A short helix with exposed valine and leucine side chains lies beside strands and loops that mix tyrosines with charged residues. A binder for this site has to cover the greasy patches while giving any polar group it buries a partner. The target is a Streptomyces killer toxin-like beta/gamma crystallin domain-containing protein from Actinomycetes, and the binder is a 117-residue nanobody. All structures and binding outcomes here are computed from models, not measured.

Target sequence: MAVLTALAGTLTTVLTASPAAAAGCYEGAVSFPTQNLTVGSIRYLPSASSYYTTSSRCSDIQIDLTNNGDVYWDVRLCWWGGTCKPYQLVRANAGYVILATQVLDGTKFTIQIYNSFDWDYPVGGKVAA

Starting nanobody: QVQLQESGGGLVEAGGSLRLSCLGSGLTSRLALMGWFRQAPGKEREFVASIFRRIGETNYADSVKGRFTISRDNAKNTVYLQMSSLKPEDTAVYYCAGILKTPNEVWGQGTQVTVSS

The two are predicted to dock like this:
């Protein structure tokens, strides 16, 4: 656990349970369908040409990845029209993982999932923001 | 299984340079993220640098930014730490570590770096 946090390259990136979310944060989560992702390619969420917007229901941006295996995916958050945060490892089937904390309501963002496996692999999940 | 073995440690004068190597063996295609940690006598182990094996993104501790460079050669299953402008406070045992795609972590045995003033 400590190695994962440190190797992800930030002092504040930790694999801990999310802070207690306000009621309704996860009720508004947006699903993205399980789809195969080709080796070495990036899946753009919600799509290559659109964005998510943060709501008053959540203070954080979180993702819950679904996959058939107990594996890490390479994931990063990108601000719309702006920069991306560093990649982090997100464990599939482990519930919601924080990508950013204390994000102002109405902030536009995208998420990128990189397939660093040696094979094509399906990924799906939910985004709470 | 993946094993990691460090090399390249030694004694170097302040202001000097040293390159550490971390050779991976076994099922190295399963490595997601590799990096370096260091531990000085009487201190906690601390992060130095990391690199994502496939995408190549790097990260550094603030204390080494601009002086150390992490890189990889996937064909040789090796990760390097090029250390420049070394200071006595860089003296430590340097450990190579990795996180696997199927969650697990692996560590090398460590290599001593001593920077003399």

Numbering runs sequentially along each chain, without antibody conventions. Each variant is built on the best design so far, called the template, and compared with it. Mutations are always in the nanobody.

## Position 54

Lysine in place of Arg54 is predicted to bind more tightly than the starting design. This CDR2 arginine rests against target Ser116, forms a salt bridge with Asp118 and hydrogen-bonds to the backbone of Ser116 and Phe117. Lysine keeps the packing and the salt bridge but drops the hydrogen bonds, so the contacts alone don't explain the gain. Lys54 joins the template.

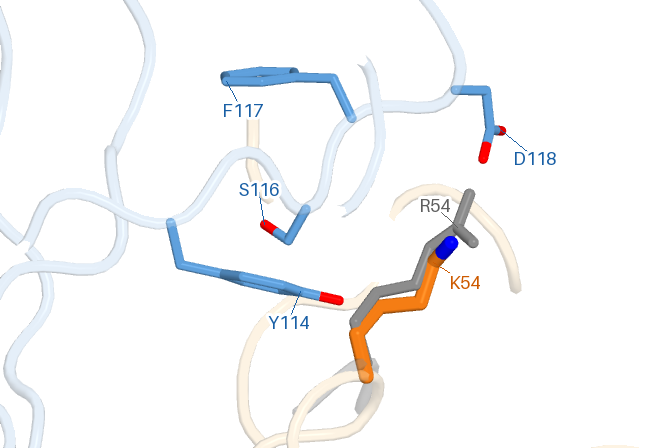
Lysine in place of Arg54 near target Ser116, Phe117 and Asp118, with the old side chain gray, the new one orange and target residues blue. Throughout, dashed lines are the polar contacts of just the one model drawn; the text follows the consensus of the predictions, so the two can differ.

## Position 105

Serine in place of Glu105 brings a large predicted loss in affinity. The CDR3 glutamate lies against target Met1 and Val3 and hydrogen-bonds to the Met1 backbone. Serine has much less reach, but the model cannot place this variant reliably, so its contacts are unknown.

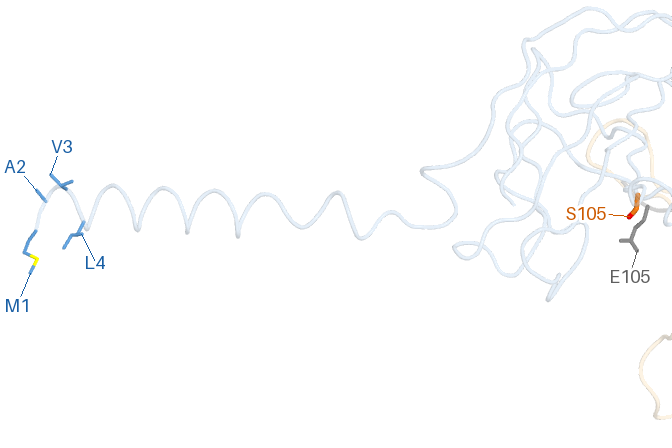
Serine in place of Glu105, beside target Met1 and Val3.

## Positions 54 and 105

With leucine in place of Lys54 and aspartate in place of Glu105, the forecast is a steep decline, and no dependable complex emerges. Leucine cannot form the salt bridge to target Asp118, while aspartate keeps its charge but has one carbon less to reach Met1. Either could be responsible.

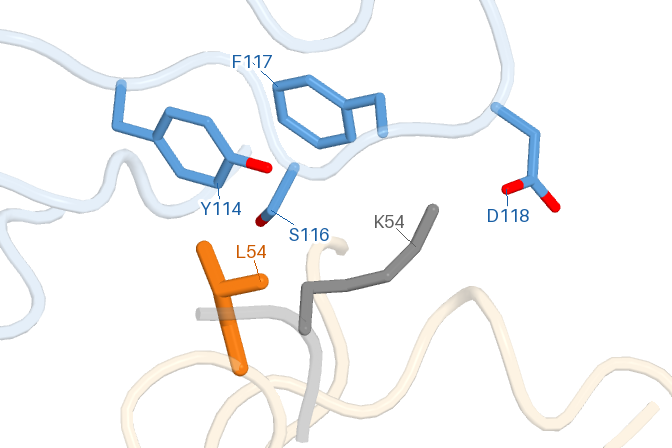
Leucine in place of Lys54, near target Ser116 and Asp118.

## Positions 32 and 102

For proline in place of Ala32 with lysine in place of Thr102, predicted affinity falls sharply. Ala32 in CDR1 sits against target Leu89, and Thr102 in CDR3 only grazes Asp70 and Val71. Proline restricts the backbone and lysine adds length and charge, but the binding geometry is too uncertain to tell which matters.

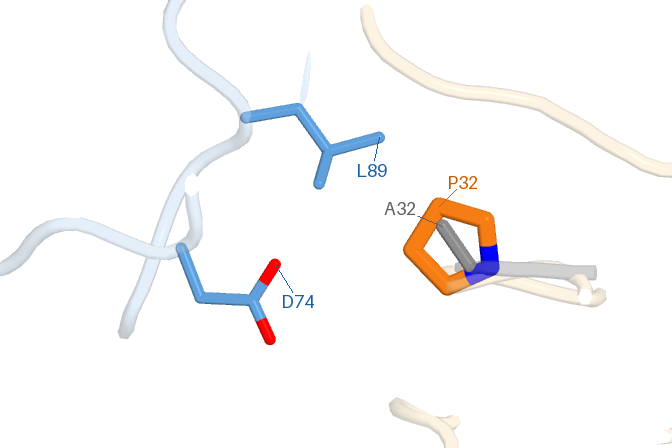
Proline in place of Ala32 near target Asp74 and Leu89, laid onto the template's pose.

## Position 52

Glutamate in place of Phe52 is expected to bind far more loosely. The CDR2 ring covers target Asp74, Tyr87, Gln88 and Leu89. The variant finds no convincing fit, plausibly because it gives up a broad nonpolar surface and brings a negative charge near Asp74.

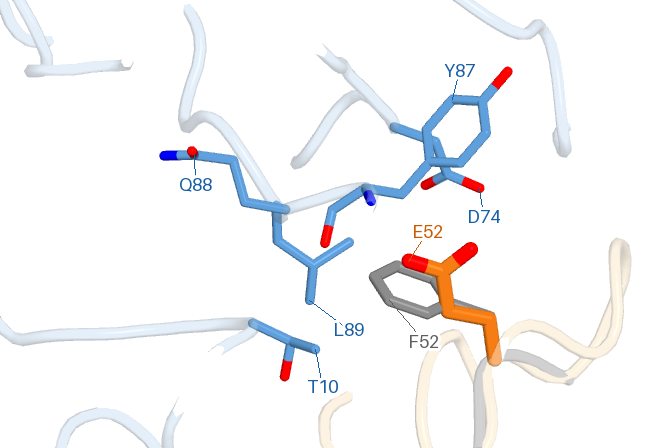
Glutamate in place of Phe52 near target Asp74, Tyr87 and Leu89, laid onto the template's pose.

## Positions 100 and 103

Arginine in place of Leu100, together with glutamine in place of Pro103, gives a large computed loss. Within CDR3, Leu100 just brushes target Tyr72, whereas Pro103 nestles against Asp70, Val71, Tyr72 and Arg91. The proline has more contact to lose, but the mutations come together and the new complex is unresolved, so neither can be singled out.

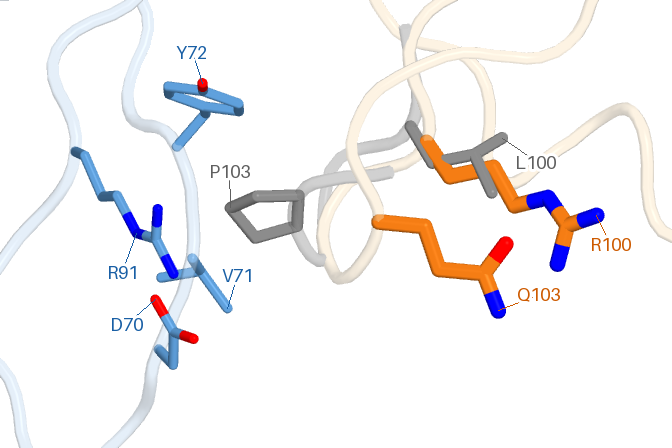
Glutamine in place of Pro103 and arginine in place of Leu100 near target Val71, Tyr72 and Arg91, laid onto the template's pose.

## Positions 31 and 104

With isoleucine in place of Leu31 and serine in place of Asn104, the forecast is an improvement. Neither position, in CDR1 and CDR3 respectively, touches the target consistently before or after, and Glu105 even loses its hydrogen bond to target Met1. The contacts don't account for the gain, though an effect on loop shape is possible. Both mutations enter the template.

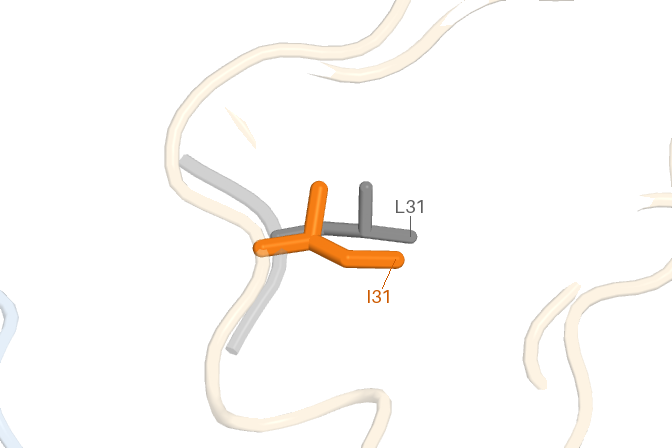
Isoleucine in place of Leu31, with no target residue close enough to be drawn.

## Positions 59 and 99

For arginine in place of Asn59 with leucine in place of Ile99, modeled affinity drops a long way. Asn59 in CDR2 has no lasting contact, while arginine hydrogen-bonds to the backbone of target Tyr87. In CDR3, Ile99 fits against target Val3, Leu4, Tyr72 and Leu89, and leucine keeps all but Val3. Nanobody Phe37 also picks up target Leu7. Whichever mutation is responsible, the added contacts don't rescue the pair.

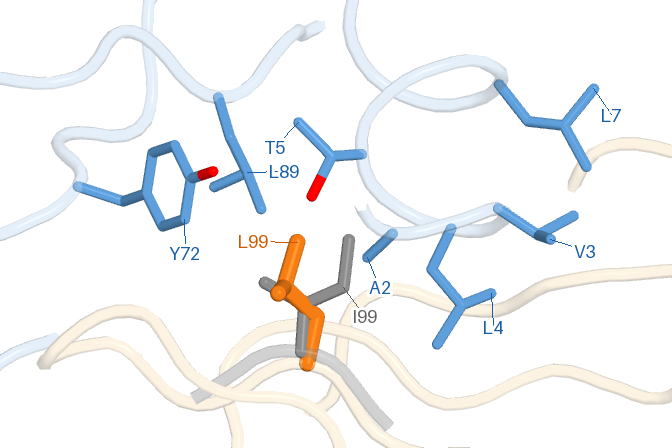
Leucine in place of Ile99, among target Val3, Leu4, Tyr72 and Leu89.

## Position 105 again

Isoleucine in place of Glu105 is predicted to loosen binding. In this template the glutamate only skims target Met1, Ala2 and Val3, and isoleucine makes no consistent contact. The nanobody shifts, with its Phe37 leaving target Val3 and its Ile99 leaving Leu4. Glutamate may therefore help position the binder on the helix despite touching so little.

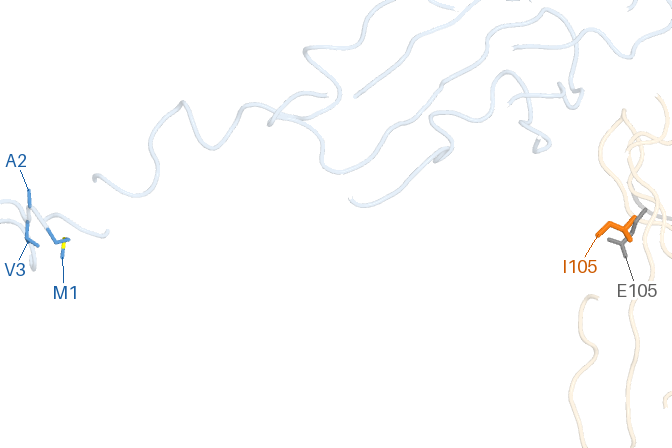
Isoleucine in place of Glu105, near target Met1, Ala2 and Val3.

## Positions 52 and 99

Tyrosine in place of Phe52, combined with methionine in place of Ile99, yields a large predicted loss and no trustworthy complex. Tyrosine adds a hydroxyl to the ring that covers target Asp74 and Tyr87, and methionine swaps a branched side chain for a flexible one beside Val3 and Leu4. Both original residues touch target Leu89, and their effects can't be separated.

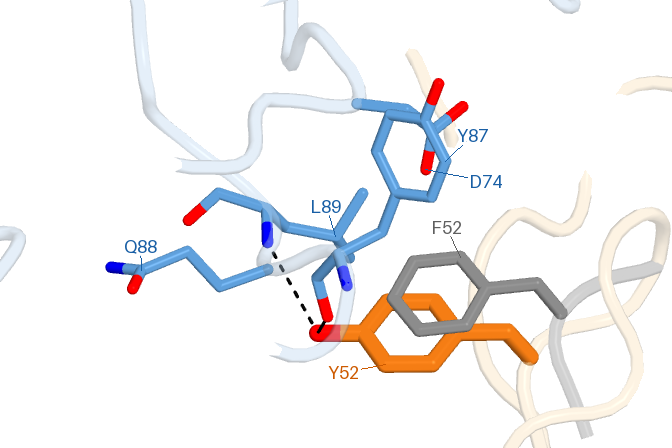
Tyrosine in place of Phe52, near target Asp74, Tyr87 and Leu89.

## Position 103

With glycine in place of Pro103, the forecast is a severe decline, and the model settles on no clear arrangement. Glycine removes the ring that meets target Asp70, Val71, Tyr72 and Arg91, and it frees the backbone. Proline probably supplies both packing and stiffness, which would also fit the earlier glutamine variant.

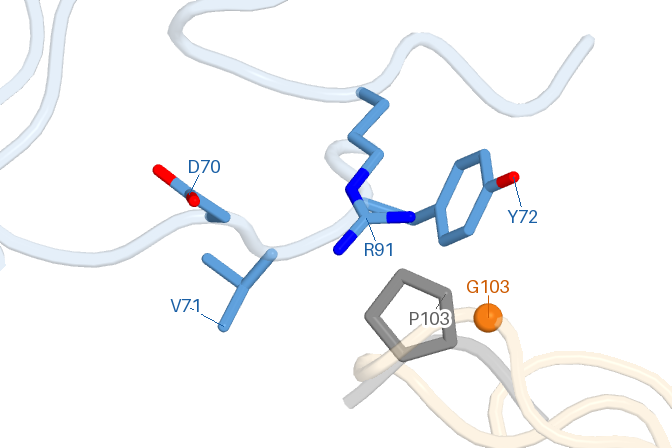
Glycine in place of Pro103, near target Asp70, Val71, Tyr72 and Arg91.

## Position 99

For tyrosine in place of Ile99, predicted affinity plunges. Isoleucine spans the target's helix (Val3, Leu4) and strands (Tyr72, Leu89), but tyrosine manages only a glancing touch on Leu89. The nanobody moves, its Phe37 losing target Val3 and its Lys101 losing Ser116. This spot seems to need a particular shape that a large ring cannot match.

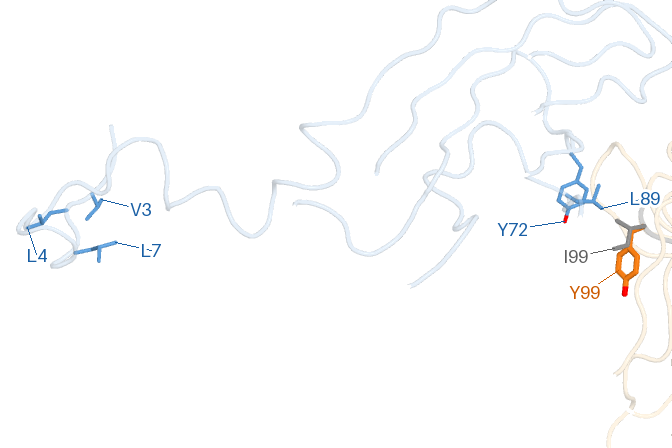
Tyrosine in place of Ile99, near target Val3, Leu4, Tyr72 and Leu89.

## Position 57

Proline in place of Glu57 is expected to bind much more weakly than the template. The CDR2 glutamate lies along target Pro86 and Tyr87 and hydrogen-bonds to the Tyr87 backbone, while proline keeps only Pro86. Nanobody Phe52 also loses target Asp74 and Tyr87, and Ile99 loses Leu89, although Lys54 gains a hydrogen bond to the target's Ser116 backbone. Proline may distort CDR2 enough to unseat other parts of the interface.

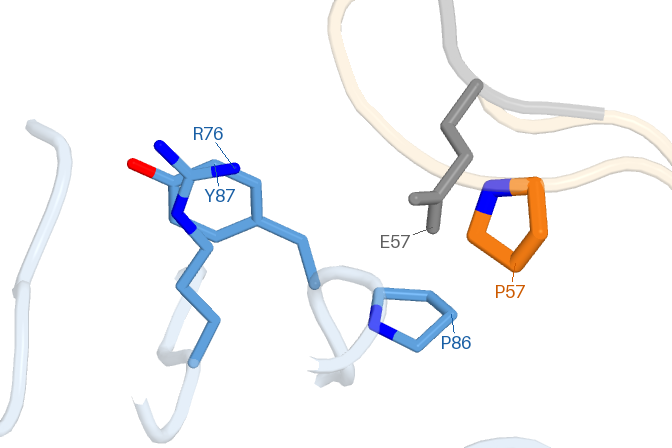
Proline in place of Glu57, near target Arg76, Pro86 and Tyr87.

## Positions 99 and 105

Valine in place of Ile99, paired with proline in place of Glu105, brings a heavy computed loss and an uncertain placement. Valine has one carbon less to span target Val3, Leu4, Tyr72 and Leu89, and proline removes a charge and constrains CDR3 near the target's N-terminus. Either or both may contribute.

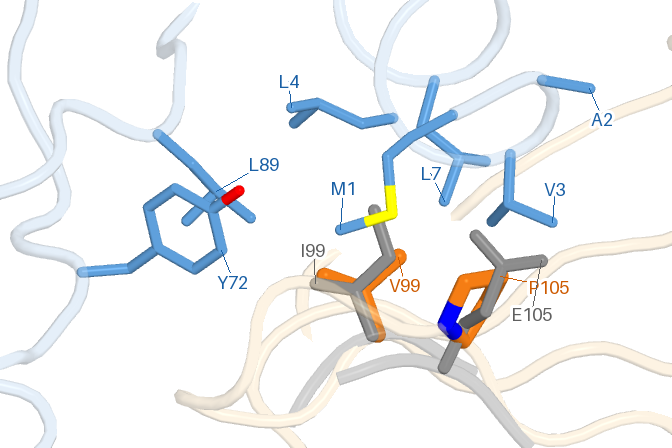
Valine in place of Ile99 and proline in place of Glu105 near target Met1, Val3, Tyr72 and Leu89, laid onto the template's pose.

## Position 50

With arginine in place of Ser50, the forecast shows no real departure from the template. This CDR2 serine has no regular contact in the template, whereas arginine leans on target Leu7 and hydrogen-bonds to the backbones of Leu7 and Tyr87. The cost of desolvating and immobilizing a long charged side chain may cancel those gains. The template keeps serine.

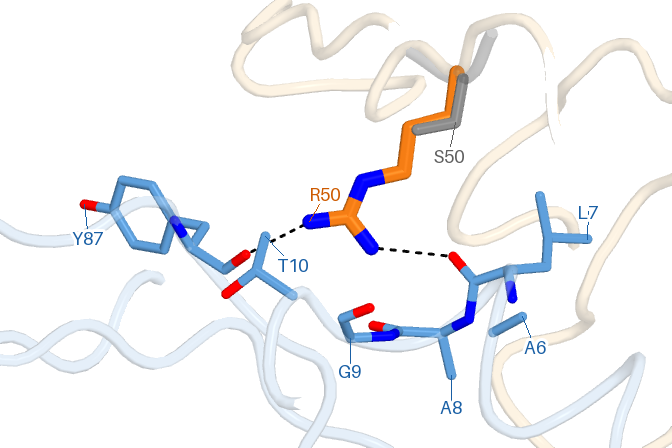
Arginine in place of Ser50, near target Leu7 and Tyr87.

## Position 33

For alanine in place of Leu33, predicted affinity falls. The CDR1 leucine sits against target Leu7 and Leu89, which alanine hardly reaches. The lost hydrophobic packing is the likely cause.

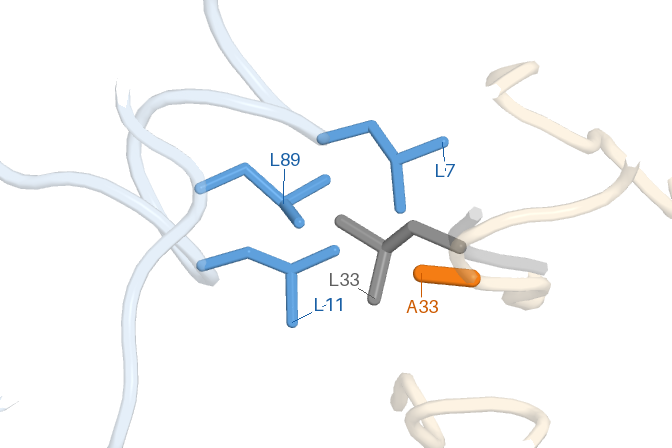
Alanine in place of Leu33, near target Leu7 and Leu89.

## What the target wants

The best design carries isoleucine in place of Leu31, lysine in place of Arg54 and serine in place of Asn104. It is predicted to bind far better than the start, with a confidently modeled interface.

Final nanobody: QVQLQESGGGLVEAGGSLRLSCLGSGLTSRIALMGWFRQAPGKEREFVASIFRKIGETNYADSVKGRFTISRDNAKNTVYLQMSSLKPEDTAVYYCAGILKTPSEVWGQGTQVTVSS

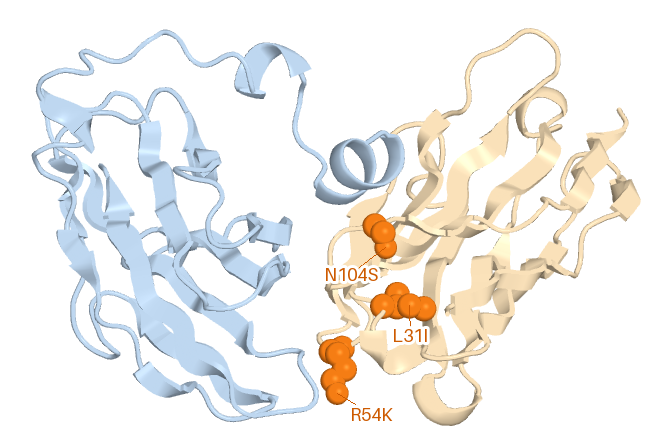
The whole final complex, with the target pale blue, the nanobody pale orange and the side chains that differ from the start as orange spheres.

The predictions favor well-fitted nonpolar side chains around target Leu89: leucine at nanobody position 33, phenylalanine at 52 and isoleucine at 99. They also favor proline at 103 against target Val71 and Tyr72, glutamate at 57 along the Tyr87 backbone, and lysine over arginine at 54, facing Asp118. Glutamate is preferred at 105, for reasons its contacts only partly explain.

Nanobody Phe37, Phe47 and Trp107 cover the target helix, Ile55 meets target Tyr87 and Tyr114, and Lys101 pairs backbone to backbone with target Tyr72. These positions remain untested.

The models argue against an acid at 52, a bulky ring at 99, a small side chain at 33, glycine at 103 and proline at 57. They also warn against judging a mutation by added hydrogen bonds, since both predicted gains come with fewer of them.